Side-chain swaps in a minibinder against a MarR-type protein

The target is an HTH marR-type domain-containing protein from Alphaproteobacteria.

Target sequence: MSTSEKHTIILDDFIPYRLAILAKAVGTSLSKTYESQVGITNQQWRTLFSIARKANCSASYVVTHAALDKVQVSRALTGLIDIGLVVRKYDNLDRRNSVLNLTVEGWKTYREIALKAEKFEKKLLESLNQEETQFLNIIVNKLMIRTQELEILAKK

Starting minibinder sequence: MKRQLETLKVREKHIKNGRDIYDALFQSKSDLEGFKDKFNFMKEAGASKEELEQFKKDYKEQKKFYKKLVEKYKDNPEYLKELEKLKKLQ

Modelled complex:
């Protein structure tokens, strides 16, 4: 800093930090609606949800779309397969490649949690009026697009 | 689906520059992508016939709105300027 004024990031006003704290608080509250009754963890739920969204998906797809690292996804998949919610099938052309699908019980579990998640979202958003909800969606979308652009710029 | 379209309508009301136009068109197109996967997902998740038909209707309405946005803004100078900036990054 060679300017006449020093820049200090105050964490309470730092938007990336505030977003991280909010996401953690919301996720923790959401997971309490299903964890003890359904018997799966937040990471297992996020993995299950990602597989539900795309039939015959790879583990790499799940890493990207569940916002989990490879170790977390591997552990979640193992647990989900062990309790019969996910099935893994190997590609006939390359046995090191596998695809993932939900079982019948996996879909039943997904639907049970989805109902709880929908109720939680309604309660969460009750603190916002209609205009606030609409702008929240707009802001989230704009920041997602901009973040992707900044990642591209950083590589150049 | 209904929330996505309402959000896009609010976006259009608040467009102030070429960047806002770009973001609105990008999001409108993105919201339409994956219709087949989303439809199949709803079937597997247990959606009723009525819910599936409503999803199809919502998709048609969103597609119509996207086409209106494209036609309204495709030749807008501020939008075209934003597209030029993005091409230089590639």
């Amino acid at each position: 800093m060679s300017t006449s004024e020093k820049h200090t990031i105050i964490l309470d006003d730092f938007i990336p930090y505030r977003l991280a704290i909010l996401a953690k608080a919301v996720g923790t509250s959401l997971s309490k609606t299903y964890e003890s009754q359904v018997g799966i963890t937040n990471q297992q739920w996020r993995t299950l949800f990602s597989i539900a969204r795309k039939a015959n998906c790879s583990a790499s797809y799940v890493v990207t779309h569940a916002a989990l690292d490879k170790v977390q996804v591997s552990r979640a998949l193992t647990g989900l397969i062990d309790i019969g919610l996910v099935v893994r099938k190997y590609d006939n052309l390359d046995r090191r490649n596998s695809v993932l699908n939900l079982t019948v019980e996996g879909w039943k579990t997904y639907r049970e949690i989805a109902l709880k998640a929908e109720k939680f979202e309604k309660k969460l958003l009750e603190s916002l009026n209609q205009e606030e909800t609409q702008f929240l969606n707009i802001i989230v979308n704009k920041l997602m697009i901009r973040t992707q652009e900044l990642e591209i710029l950083a590589k150049k | 689906m209904k929330r996505q379209l309402e959000t896009l309508k609010v976006r259009e009301k608040h467009i102030k520059n070429g960047r806002d136009i770009y973001d609105a068109l990008f999001q409108s197109k993105s919201d339409l992508e994956g219709f087949k996967d989303k439809f199949n997902f709803m079937k597997e998740a247990g959606a009723s016939k009525e819910e599936l038909e409503q999803f199809k209707k919502d998709y048609k309405e969103q597609k119509k709105f996207y086409k209106k946005l494209v036609e309204k803004y495709k030749d807008n100078p501020e939008y075209l300027k934003e597209l030029e900036k993005l091409k230089k990054l590639q």

All structures and outcomes here come from computer prediction, and none has been checked by experiment.

1. The first variant changes leucine 86 to valine in the binder's fifth helix. Leu86 has no contacts that can be trusted, because the starting design cannot be placed reliably on the target. The variant comes out ahead in the prediction and becomes the incumbent, the design on which further swaps are made. The binder now has a defined position, although Val86 only grazes the target's Glu149. So slight a contact does not explain the gain, and the smaller side chain may act indirectly, through the way its helix sits.

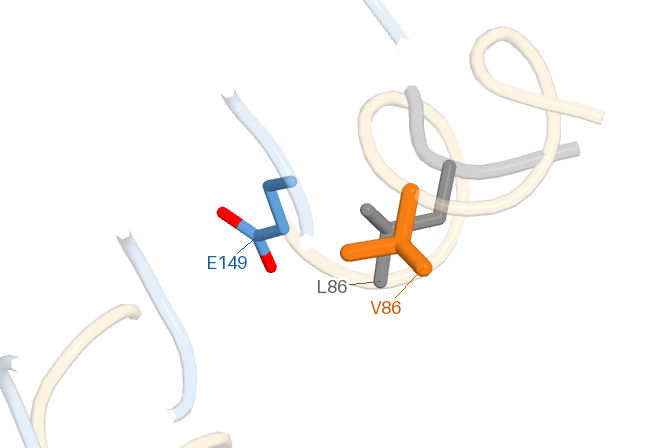
Leucine 86 to valine near the target's Glu149, with the old side chain in gray, the new one in orange and the target in blue. Dashes in these pictures mark polar contacts in a single prediction; some don't hold up in repeat predictions, and the text doesn't count them.

2. In the binder's second helix, the swap is aspartate 23 to valine. Asp23 lies against the target's Lys142 and Ile145 and forms a salt bridge with the lysine. Computed binding goes down, and the incumbent stays. The variant has no dependable placement on the target. Valine is uncharged and cannot pair with Lys142, which suggests that the salt bridge helps hold this helix in position.

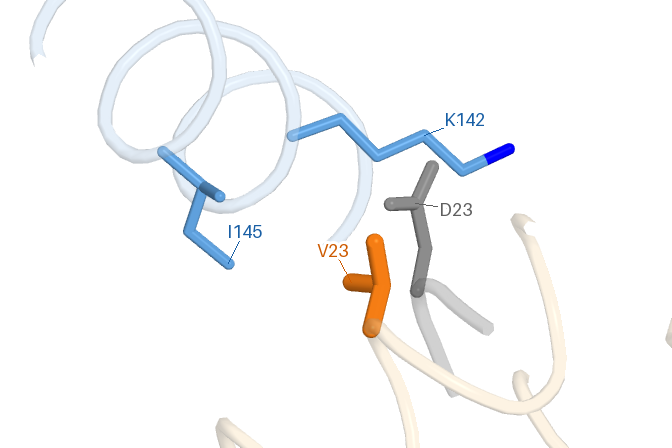
Aspartate 23 to valine, with the target's Lys142 and Ile145.

3. This variant changes glutamate 44 to aspartate in the binder's third helix, where Glu44 rests against the target's Trp107. The prediction is essentially unchanged, so the swap is not kept. Asp44 still meets Trp107. Shortening the side chain by one carbon preserves both its charge and its contact, and the length of an acid here appears to matter little.

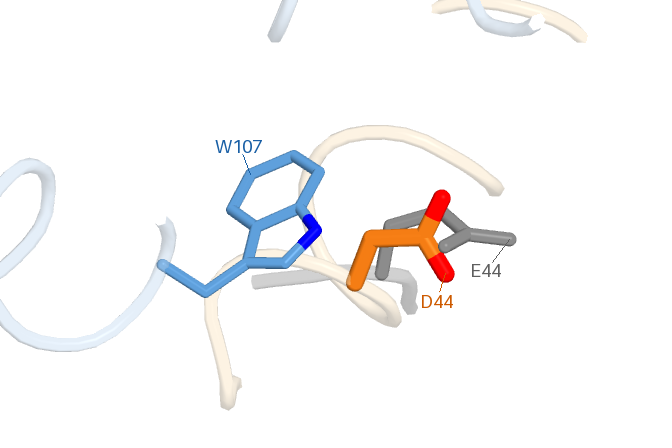
Glutamate 44 to aspartate, beside the target's Trp107.

4. The next swap is aspartate 23 to glutamate, at the binder position that bridges to the target's Lys142 and touches Ile145. By the score the two designs are level, and Asp23 remains. Glu23 keeps both the salt bridge and the contact with Ile145. Elsewhere, the binder's Ala45 meets the target's Tyr110, and the binder's Arg19 is no longer close to the target's Arg146, with no net benefit. Either acid seems able to supply the negative charge that suits Lys142.

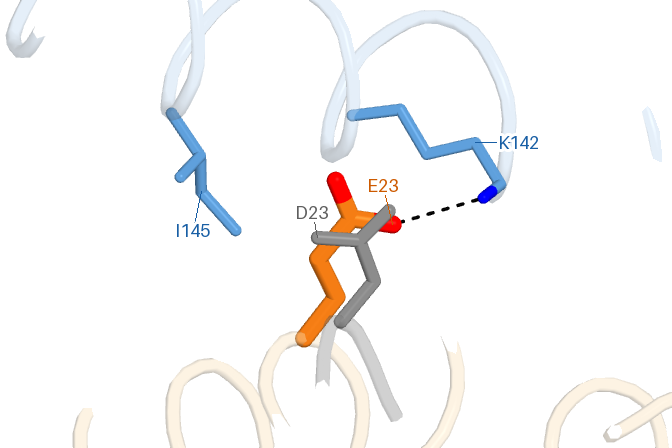
Aspartate 23 to glutamate, with the target's Lys142 and Ile145.

5. Also in the second helix, a variant changes arginine 19 to leucine. The binder's Arg19 has mixed surroundings: it forms a salt bridge with the target's Glu149 but sits near the like charge of the target's Arg146. The variant comes out far behind in the prediction and is set aside. With Leu19, the binder finds no well-defined position. Leucine removes the possible repulsion along with the salt bridge, so what arginine contributes probably outweighs the cost of its positive neighbor.

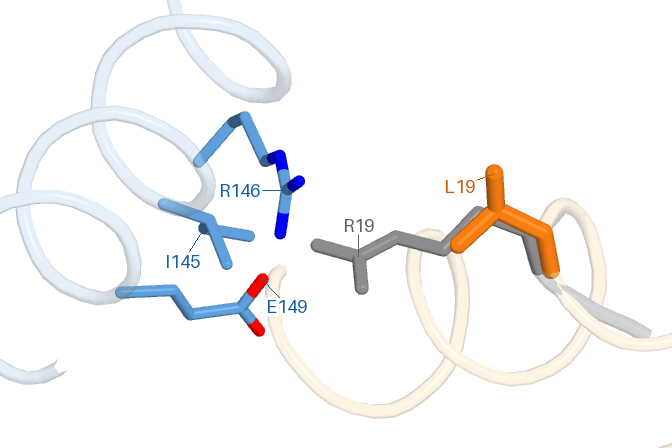
Arginine 19 to leucine, overlaid on the incumbent's pose, with the target's Ile145, Arg146 and Glu149.

6. Further along the same binder helix, the swap is phenylalanine 26 to glutamine. The ring of Phe26 lies against the target's Ile145. This variant is inferior by the score, and Phe26 is retained. The modelled complex becomes too uncertain to assign contacts to Gln26. Isoleucine offers a purely nonpolar side chain, and a flexible, polar amide is likely a poorer cover for it than a broad aromatic ring.

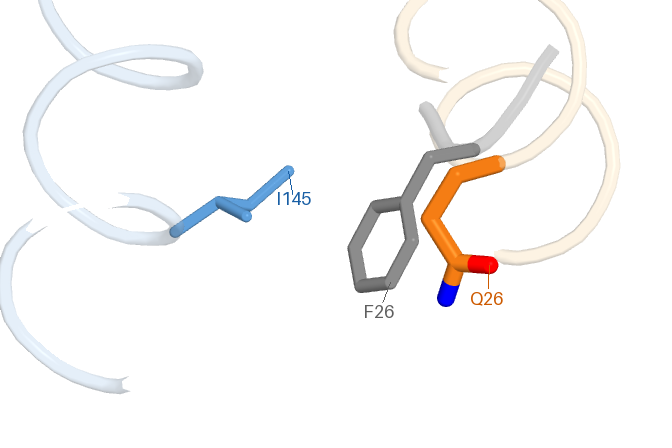
Phenylalanine 26 to glutamine, beside the target's Ile145.

7. In the binder's third helix, a variant changes phenylalanine 41 to tyrosine. Phe41 contacts the target's Ala52, Arg53 and Tyr110. Computed binding holds steady, and the incumbent is unchanged. Tyr41 keeps the contact with Ala52 and meets Trp107 in place of Arg53 and Tyr110. This patch apparently accommodates either ring, with one set of contacts worth about as much as the other.

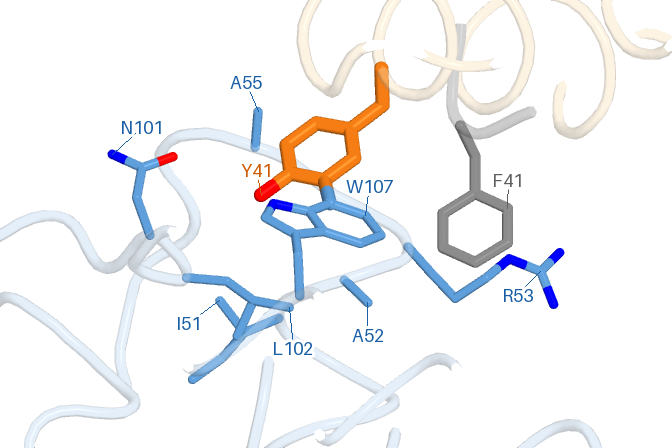
Phenylalanine 41 to tyrosine, among target residues including Ala52, Arg53 and Trp107.

8. Another variant changes phenylalanine 26 to tyrosine, adding a hydroxyl to the binder ring that covers the target's Ile145. Neither design comes out ahead, so Phe26 stays. Tyr26 rests on Ile145 as phenylalanine does. Taken with the glutamine variant, this suggests that a polar group is tolerated here as long as the ring's nonpolar surface remains.

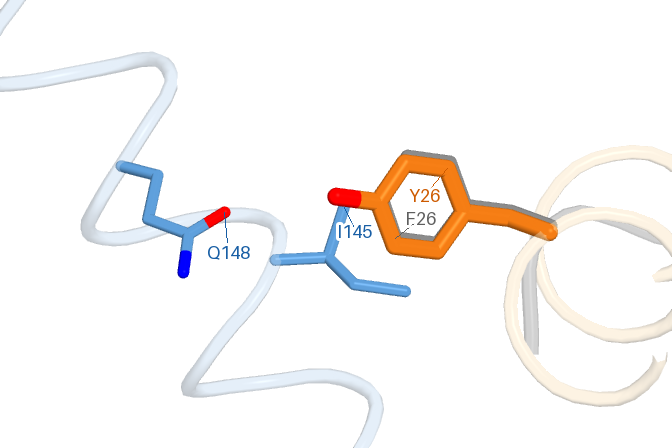
Phenylalanine 26 to tyrosine, with the target's Ile145 and Gln148.

9. Near the end of the binder's fifth helix, the swap is leucine 89 to serine. Leu89 nestles against the target's Glu149 and Leu153, and its backbone forms a hydrogen bond with the target's terminal Lys156. The prediction puts the variant behind, and it is dropped. No reliable arrangement of the two chains emerges. Serine has the same backbone groups to offer, so the likelier cause is the loss of leucine's nonpolar bulk against the target helix.

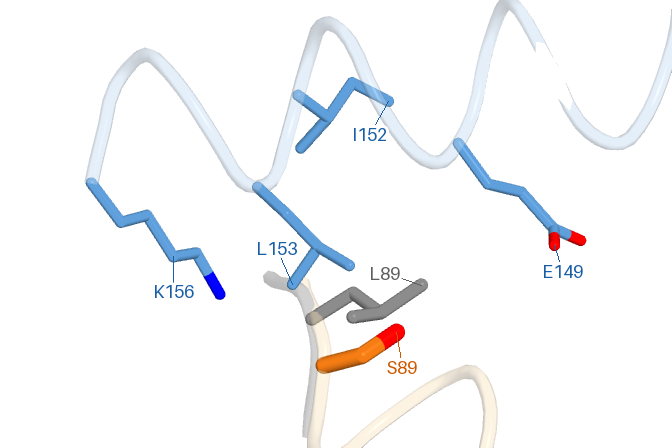
Leucine 89 to serine, with the target's Glu149, Ile152, Leu153 and Lys156.

10. This variant changes arginine 19 to lysine, at the binder position that pairs with the target's Glu149 and lies near its Arg146. Computed binding goes down sharply, and the incumbent keeps Arg19. As with leucine, the binder's position on the target becomes uncertain. Lysine is also positive, so charge alone does not seem to be enough. Arginine's longer reach and its flat guanidinium group, which can donate several hydrogen bonds, may be needed to engage Glu149.

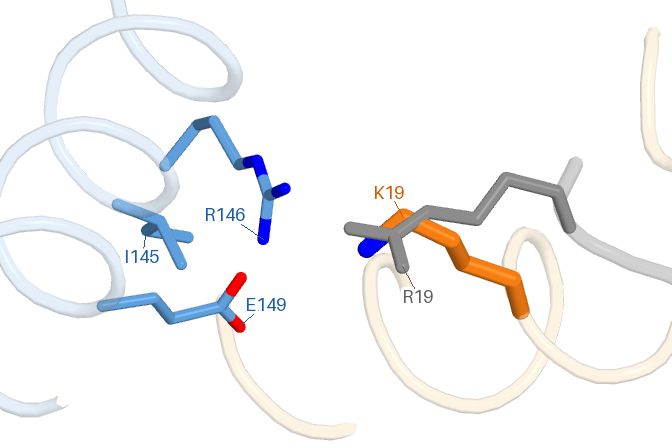
Arginine 19 to lysine, with the target's Ile145, Arg146 and Glu149.

11. Back in the binder's third helix, the swap is glutamate 44 to arginine, which reverses the charge of the residue lying against the target's Trp107. The variant is far superior by the score and becomes the incumbent, carrying both Val86 and Arg44. The arginine keeps the contact with Trp107 and adds hydrogen bonds to the backbone of the target's Ala52 and Arg53. These residues sit where a helix gives way to a loop, a place where carbonyl oxygens often lack partners. Arginine can donate hydrogen bonds to such oxygens while glutamate and aspartate cannot, which plausibly explains both this gain and the equivalence of the two acids.

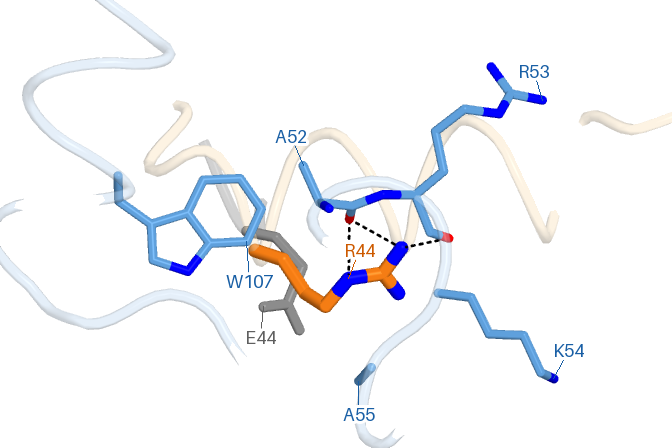
Glutamate 44 to arginine, with the target's Ala52, Arg53, Lys54, Ala55 and Trp107.

12. The swap of aspartate 23 to valine is now made on the incumbent that carries Arg44. The binder's Asp23 still touches the target's Ile145 and forms its salt bridge with Lys142. The variant comes out behind and is not carried forward. This time the complex stays well defined, with Val23 touching both target residues but making no salt bridge. The binder's Thr7 gains a hydrogen bond to the target's Asn137, and the binder's Arg11 and Arg19 are no longer close to the target's Lys142 and Arg146, respectively. These changes apparently do not make up for the missing charge pair.

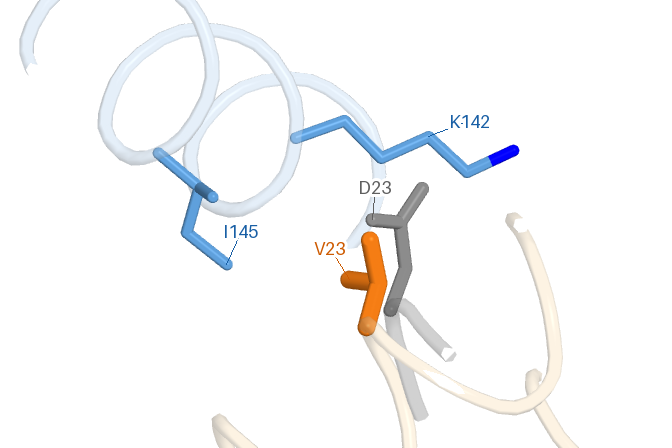
Aspartate 23 to valine, next to the target's Lys142 and Ile145.

13. In a binder loop, a variant changes glycine 34 to glutamine. Gly34 makes no consistent contact with the target. The score scarcely moves, and glycine stays. Gln34 finds no lasting partner either, while elsewhere the binder's Thr7 loses its contact with the target's Asn137. The position probably lies too far from the interface for an added side chain to contribute.

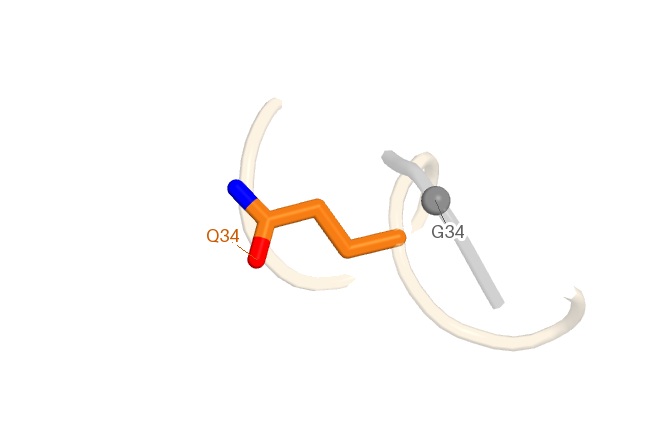
Glycine 34 to glutamine, with no target residue near enough to be drawn.

14. In the binder's first helix, the swap is arginine 11 to glutamine. Arg11 lies against the target's Ile138 and forms a hydrogen bond to its backbone, but is also close to the target's positive Lys142. Computed binding goes up, and Gln11 joins Val86 and Arg44 in the incumbent. Glutamine keeps the contact with Ile138 while losing both the hydrogen bond and the like-charge encounter. Relief of repulsion is the likely benefit. Unlike Arg19, this arginine has no salt bridge with the target to offset its positive neighbor.

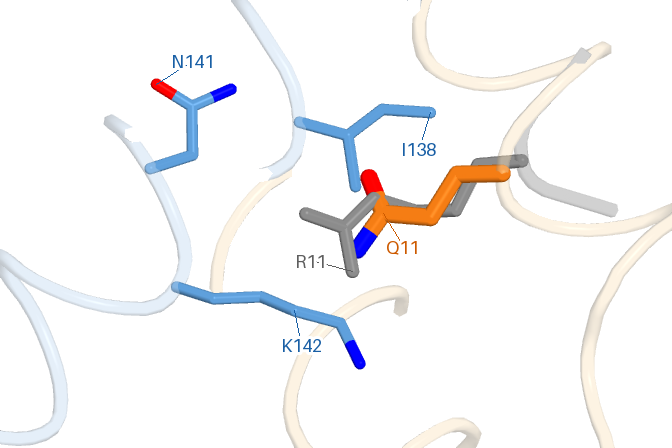
Arginine 11 to glutamine, with the target's Ile138, Asn141 and Lys142.

15. With Gln11 in place, a variant again changes aspartate 23 to valine. The binder's Asp23 continues to bridge to the target's Lys142 and to touch Ile145. The result is inferior by the score, so the incumbent stands. Val23 contacts both target residues without a salt bridge, and the binder's Arg19 is once more separated from the target's Arg146. Valine falls behind in three backgrounds while glutamate is neutral in the one where it is tried, which points to negative charge as the useful property here.

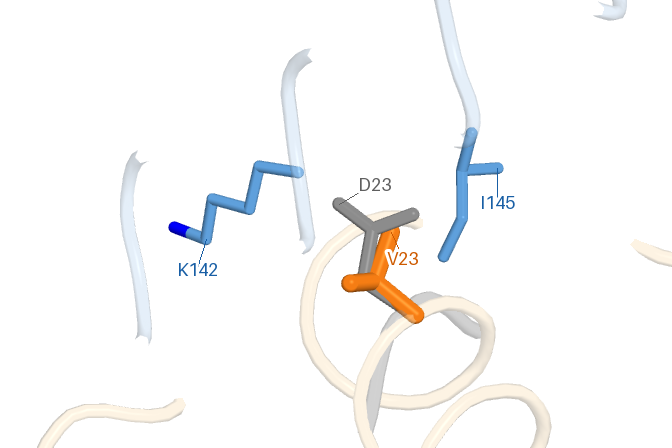
Aspartate 23 to valine, shown with the target's Lys142 and Ile145.

The best design overall is variant 14, which combines leucine 86 to valine, glutamate 44 to arginine and arginine 11 to glutamine. It comes out far ahead of the starting design in the prediction, and its interface is modelled with confidence.

Final sequence: MKRQLETLKVQEKHIKNGRDIYDALFQSKSDLEGFKDKFNFMKRAGASKEELEQFKKDYKEQKKFYKKLVEKYKDNPEYLKELEKVKKLQ

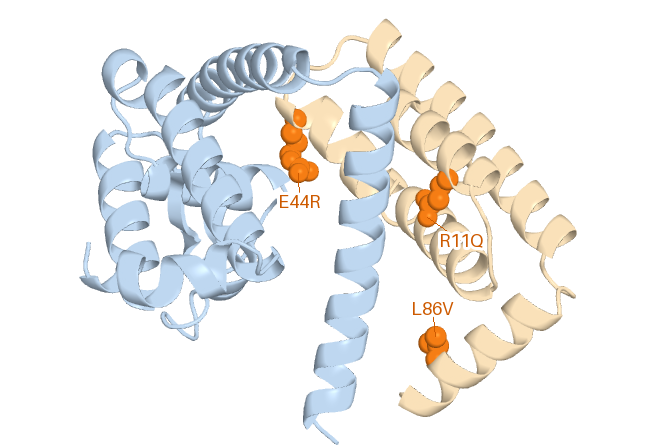
The whole final complex, with the target in pale blue, the binder in pale orange and the side chains that differ from the start as orange spheres.

The predictions favor a binder that engages two areas of this target. Along the helical stretch near the target's C terminus, they favor arginine at binder position 19 for Glu149, an acid at 23 for Lys142, an aromatic ring at 26 for Ile145 and a bulky nonpolar residue such as leucine at 89 for Leu153. Neutral glutamine is preferred to arginine at 11, beside the target's Ile138 and Lys142. Valine is preferred to leucine at 86, for reasons the contacts leave unclear. The binder's Thr7, Val10, His14, Asp20 and Gln27 also line this stretch, but no swap tests their importance.

At the second area, around the target's Ala52, Arg53 and Trp107, the predictions strongly favor arginine over an acid at binder position 44, where it can donate hydrogen bonds to the target's backbone. Phenylalanine and tyrosine serve about equally at 41. The changes to avoid, as judged by computed binding, are removing the negative charge at 23, exchanging the large nonpolar side chains at 26 or 89 for smaller polar ones and, above all, replacing Arg19, even with lysine.